Biochemist: What is the target?

Structural biologist: A cupin domain protein from Eubacteriales, possibly just one domain of it. The site spans strands and neighbouring loops, with both charged and nonpolar side chains. All structures and binding outcomes here are computed, not measured.

Biochemist: The target sequence is: MYYVATLENSPWVKTPPPNERILRCLISPELDPTNHDIACGMTELQPGCTSDFRAHDEGEMFICIAGKGHVRVGDDMVEMHPISVVYVPKNTLHQIYSDMDDTFTLLWVLTPPFGGDRMVLEMAKQKDQ

The starting design, a 63-residue minibinder, is: MEEKLFKEAVKLLKKYGFSEKEVEEFFKAKGISPRFFLRFVGDDPKRLDFFVRLLRKFKKEKK

In helix 4 of the binder, R53 rests against the target's M100. What does R53→W do?

Structural biologist: It is predicted to impair binding severely, and the candidate has no reliable placement on the target. A rigid indole may not fit where a flexible arginine does.

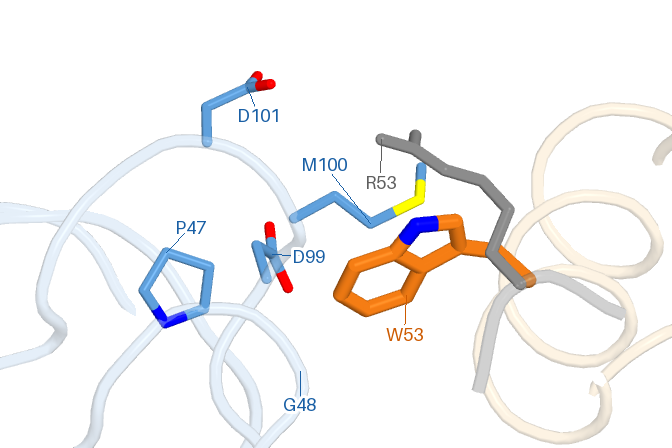
R53→W near target M100 and D101, with the old side chain gray, the new one orange and target residues blue. The close-ups each come from a single predicted structure, whose polar contacts are dashed; the text counts only contacts that most of the models share.

Biochemist: Binder F36, in helix 3, lies against target R72, D75 and M77. How does F36→Y fare?

Structural biologist: Far worse in silico than the start, with no trustworthy model of the complex. Only a hydroxyl is added, so I suspect it lacks room or a hydrogen-bond partner.

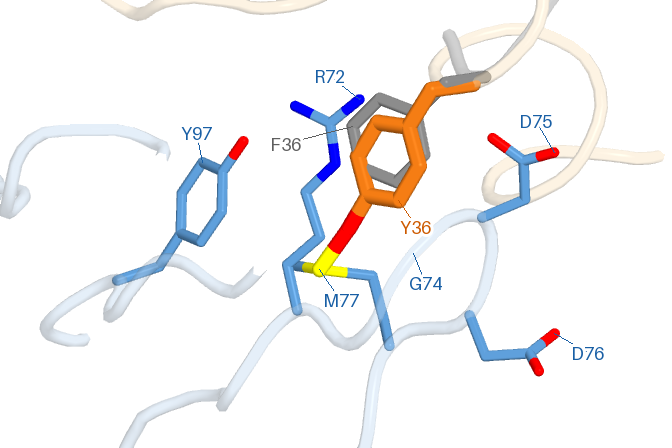
F36→Y with target R72, D75, M77 and Y97.

Biochemist: Next door, R35 forms a salt bridge with target D75. What about R35→K?

Structural biologist: The ranking hardly moves. Lysine keeps the charge but has no lasting contact with the target, which suggests this bridge contributes little.

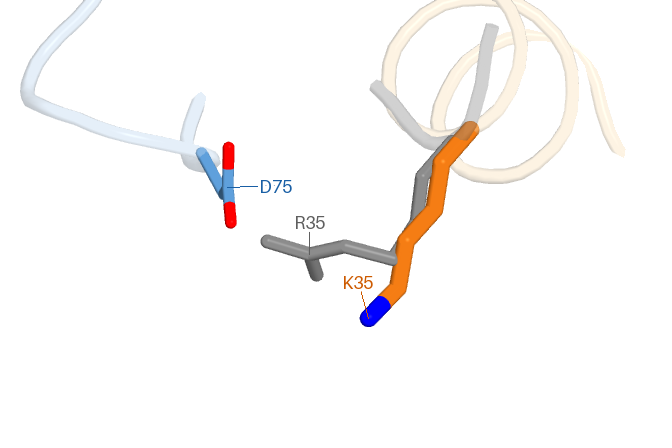
R35→K beside target D75.

Biochemist: K57, in helix 4, touches the target's loop residue G48. What if its charge is reversed, with K57→E?

Structural biologist: That is a predicted loss, and the binder's position becomes uncertain. Glutamate is shorter and may cover the loop less well, and the nearby acidic residues could disfavor its charge.

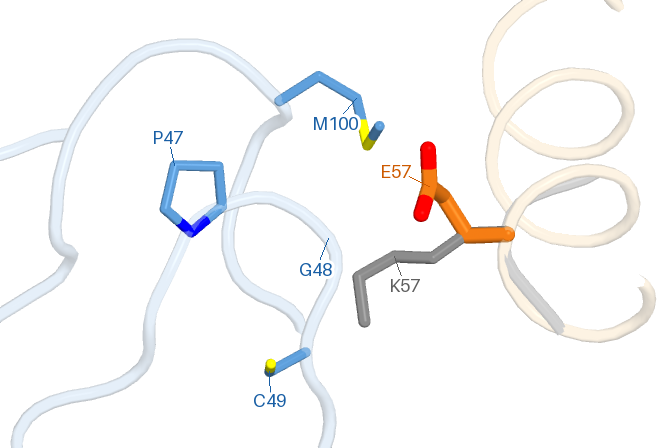
K57→E, laid onto the earlier design's pose, near target G48 and M100.

Biochemist: L54, on the same helix, sits against target G48 and Y97. What comes of L54→A?

Structural biologist: The candidate underperforms badly in silico, and no convincing complex emerges. A methyl group probably leaves a gap where leucine fills the space between loop and strand.

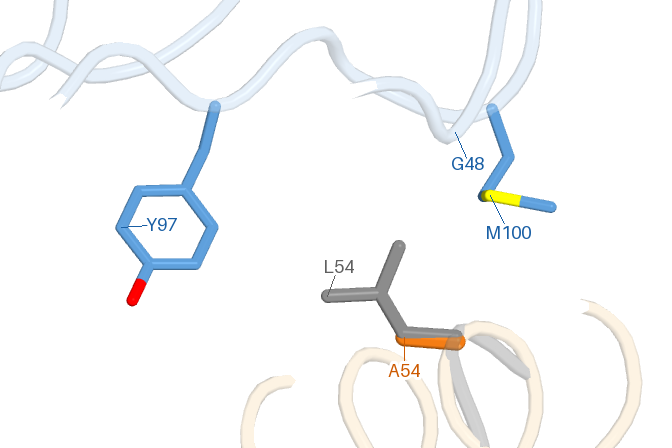
L54→A, laid onto the earlier design's pose, with target G48, Y97 and M100.

Biochemist: K30, in helix 2, hydrogen-bonds to target T50 and the backbone of P18, while its own backbone bonds to target Q95. And K30→R?

Structural biologist: It ranks worse, with the binding arrangement left in doubt. The charge is unchanged, so the broad guanidinium may simply be a poor match for partners that suit lysine's compact tip.

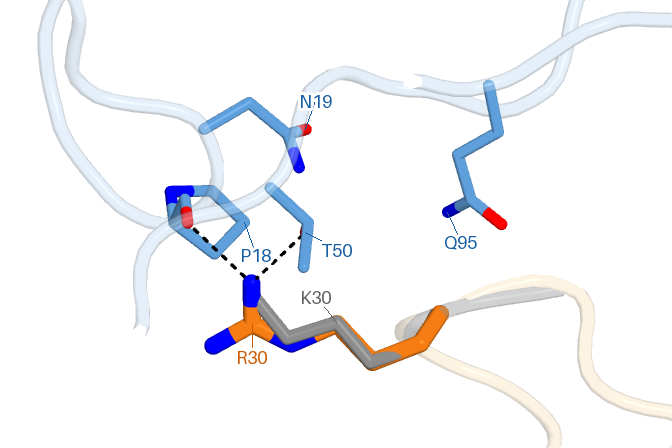
K30→R near target P18, T50 and Q95.

Biochemist: Back to R53 and its contact with target M100. How does R53→H compare with the start?

Structural biologist: It is a large predicted loss, again without a dependable placement. Histidine is much smaller than tryptophan, so the shared problem may be a rigid ring close to the helix.

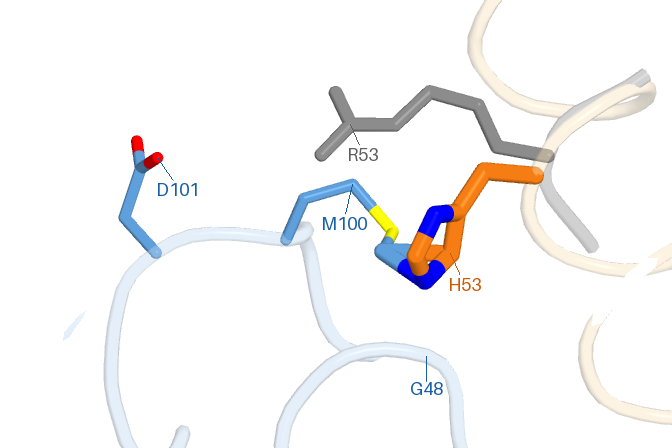
R53→H with target G48, M100 and D101.

Biochemist: R39, in helix 3, makes a salt bridge to target D76. What happens with R39→T?

Structural biologist: Predicted binding is essentially unchanged. Threonine has no persistent target contact, so this bridge also looks dispensable, perhaps because water competes for the charges. The start remains the running best.

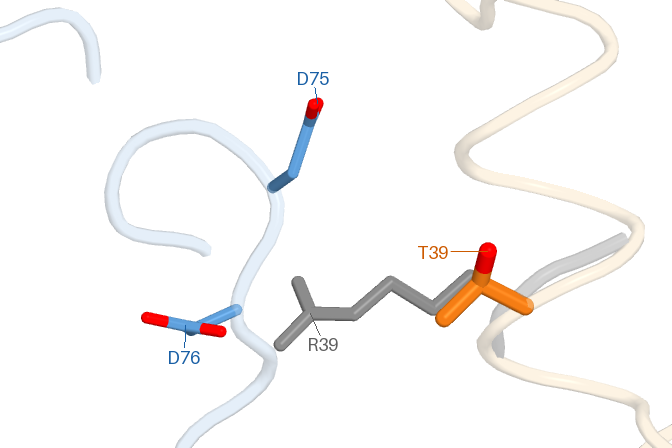
R39→T near target D75 and D76.

Biochemist: And L54→P, replacing the leucine that meets target G48 and Y97?

Structural biologist: That ranks far worse, and the docking is unresolved. Like alanine, proline lacks leucine's reach, and without a backbone NH it probably disturbs helix 4 too.

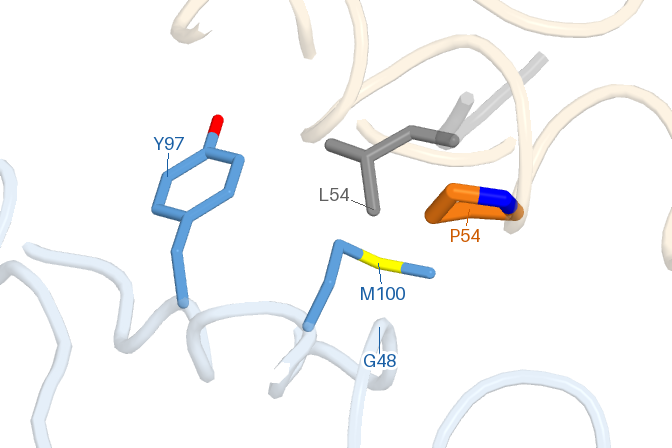
L54→P with target G48, Y97 and M100.

Biochemist: The next candidate combines G31→A and R39→K. G31, in a binder loop, hydrogen-bonds through its backbone to target R72, and R39 pairs with target D76. What is the result?

Structural biologist: Together they are predicted to improve binding, and this becomes the running best. A31 keeps the backbone bond and adds contact with target F53, while K39 preserves the salt bridge. A methyl against an aromatic ring is a plausible benefit, but neither mutation can be credited separately.

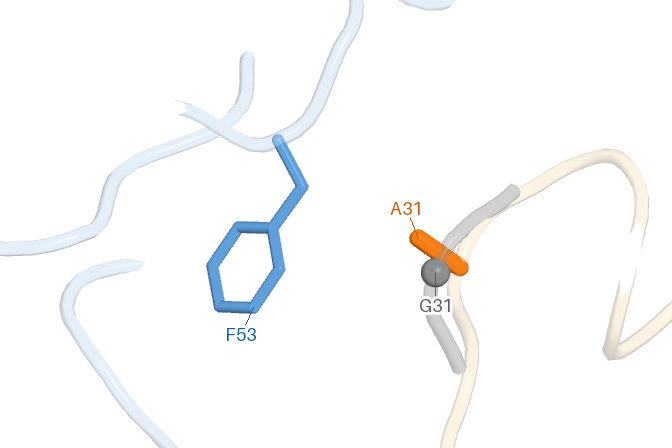
G31→A beside target F53.

Biochemist: With A31 now touching target F53 and bonding to R72, what does A31→P do?

Structural biologist: It underperforms the running best in silico. Proline retains both interactions, and binder F40 and F50 reach target H70. However, binder K30 loses its bond to target P18, and binder F51 loses its contact with target Y97. The constrained loop may shift the binder unfavorably.

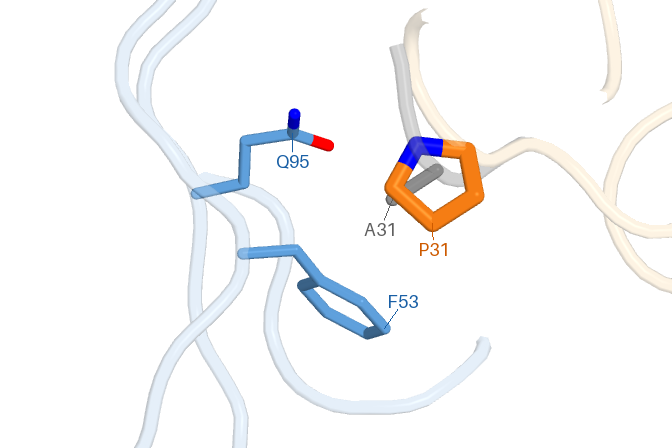
A31→P with target F53 and Q95.

Biochemist: In the running best, F36 contacts target R72, D75, M77 and also Y97. How about F36→M?

Structural biologist: A predicted gain, and it is carried forward. M36 gives up Y97 but keeps the others. Elsewhere, binder S33 gains a hydrogen bond to target D75, binder R35 leans on that same aspartate, and binder F40 meets target H70. A slimmer, flexible side chain may let this region settle closer.

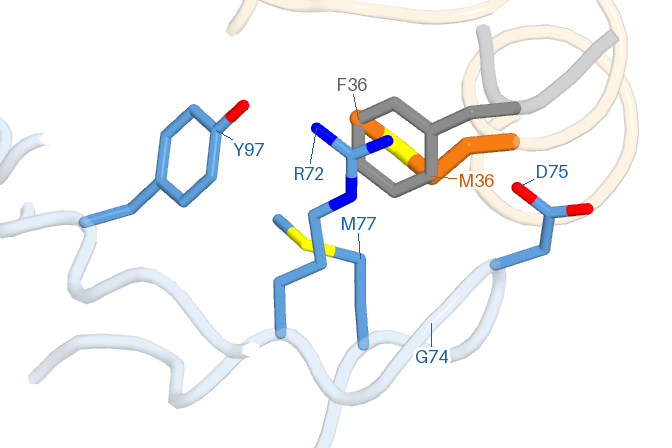
F36→M among target R72, D75, M77 and Y97.

Biochemist: K46, in helix 4, has no regular contact with the target. Does K46→E matter?

Structural biologist: It makes no real difference in silico and is not kept. Glutamate also stays clear of the target, which probably explains why the charge reversal is tolerated.

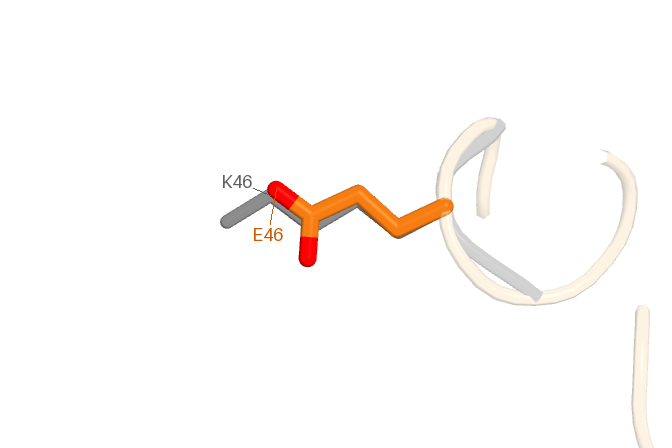
K46→E, with no target residue close enough to be drawn.

Biochemist: At this stage R53 both touches target M100 and forms a salt bridge with D101. What is predicted for R53→L?

Structural biologist: It ranks about level with the running best, so arginine stays. Leucine keeps the M100 contact without the bridge. Although the earlier ring substitutions were made in the starting design, the pattern suggests that aliphatic contact matters more here than charge.

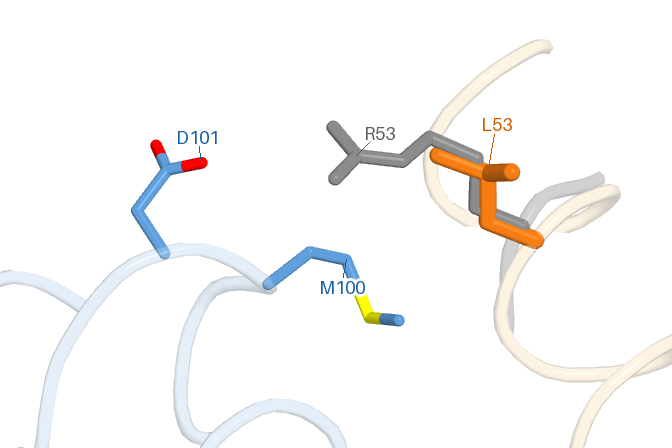
R53→L beside target M100 and D101.

Biochemist: K57 still lies against target G48. What about the neutral K57→Q?

Structural biologist: It is predicted to impair binding. Q57 touches G48 and also target M100, so the contacts don't explain the loss. Both glutamine and glutamate fall short, hinting that lysine's positive charge or length is useful.

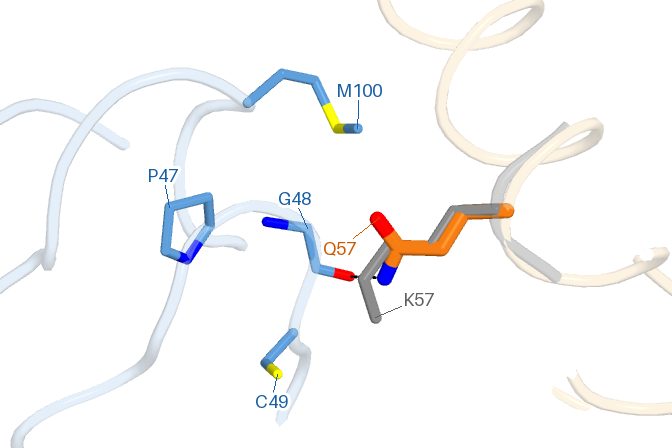
K57→Q near target G48 and M100.

Biochemist: Binder F50, in helix 4, lies along target Y97, D99 and M100. How does F50→Y come out?

Structural biologist: It outperforms the running best in silico and takes its place. Y50 keeps those contacts and adds a hydrogen bond to the backbone of target S98. The hydroxyl appears to find a partner without displacing the ring.

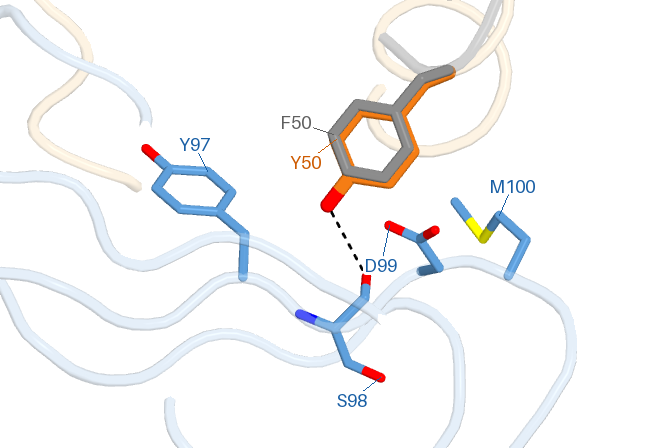
F50→Y with target Y97, S98, D99 and M100.

Biochemist: Now M36, which meets target R72, D75 and M77. What does M36→Y give?

Structural biologist: A steep predicted loss, with no credible docked arrangement. Tyrosine fares badly here in both backgrounds, supporting the idea that this spot accepts nonpolar side chains but not a ring extended by a hydroxyl.

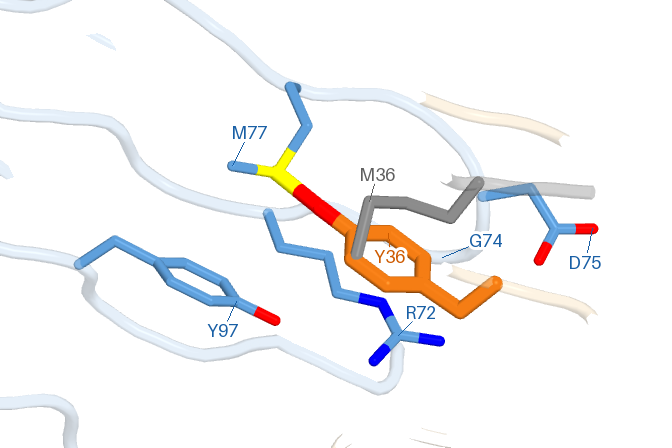
M36→Y among target R72, D75, M77 and Y97.

Biochemist: Then there is A31→R with K39→R. A31 touches target F53 and bonds through its backbone to R72, and K39 pairs with target D76. How does that candidate rank?

Structural biologist: Far worse than the running best. R31 keeps both interactions and adds a hydrogen bond to the F53 backbone, and R39 keeps the salt bridge, so the contacts offer no explanation. I suspect a bulky positive side chain near target R72, since position 39 tolerates threonine, but the mutations are not tested apart in this design.

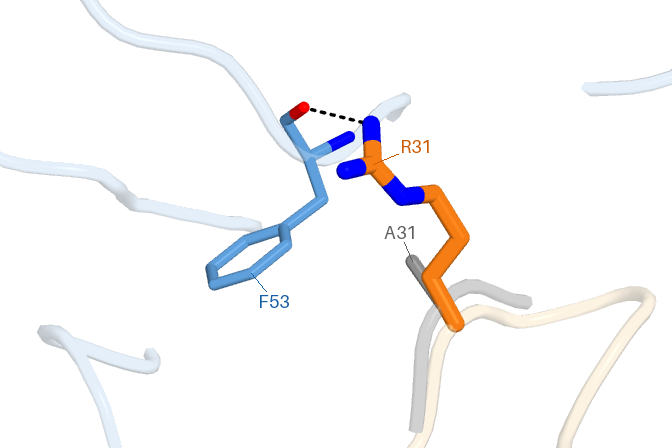
A31→R beside target F53.

Biochemist: Which design is best overall?

Structural biologist: The one carrying G31→A, F36→M, R39→K and F50→Y. It ranks far better than the start, and its interface is predicted with confidence. Its sequence is: MEEKLFKEAVKLLKKYGFSEKEVEEFFKAKAISPRMFLKFVGDDPKRLDYFVRLLRKFKKEKK

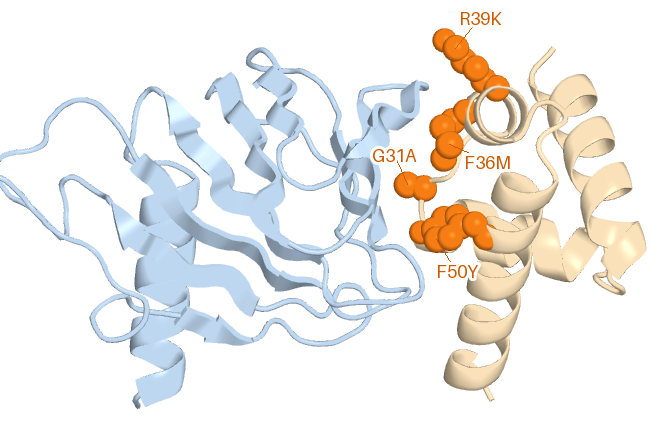
The final complex, with the target pale blue, the binder pale orange and side chains that differ from the start as orange spheres.

Biochemist: So what does this target want from a binder?

Structural biologist: The predictions favor close nonpolar contact supported by well-placed hydrogen bonds. On binder helix 4, they favor Y50 along target Y97, D99 and M100, bonding to the S98 backbone, and L54 against target G48, Y97 and M100, with binder F51 also meeting Y97. Position 53 suits arginine or leucine against target M100, and position 57 prefers lysine beside target G48.

On helix 3, they favor flexible, nonpolar M36 against target R72, D75 and M77, with binder F40 covering target H70 and M77. Earlier in the chain, they favor K30 for bonding to target T50 and, through its backbone, Q95. Small A31 is the preferred neighbour, touching target F53 and holding the backbone bond to R72. The individual salt bridges from binder positions 35, 39 and 53 appear optional, as does the charge at 46.

The predictions argue against tyrosine at 36, tryptophan or histidine at 53, alanine or proline at 54, arginine at 30, and glutamate or glutamine at 57. At 31, avoid proline and probably arginine. An added contact is not enough for a predicted gain, since the side chain must also suit the space around it.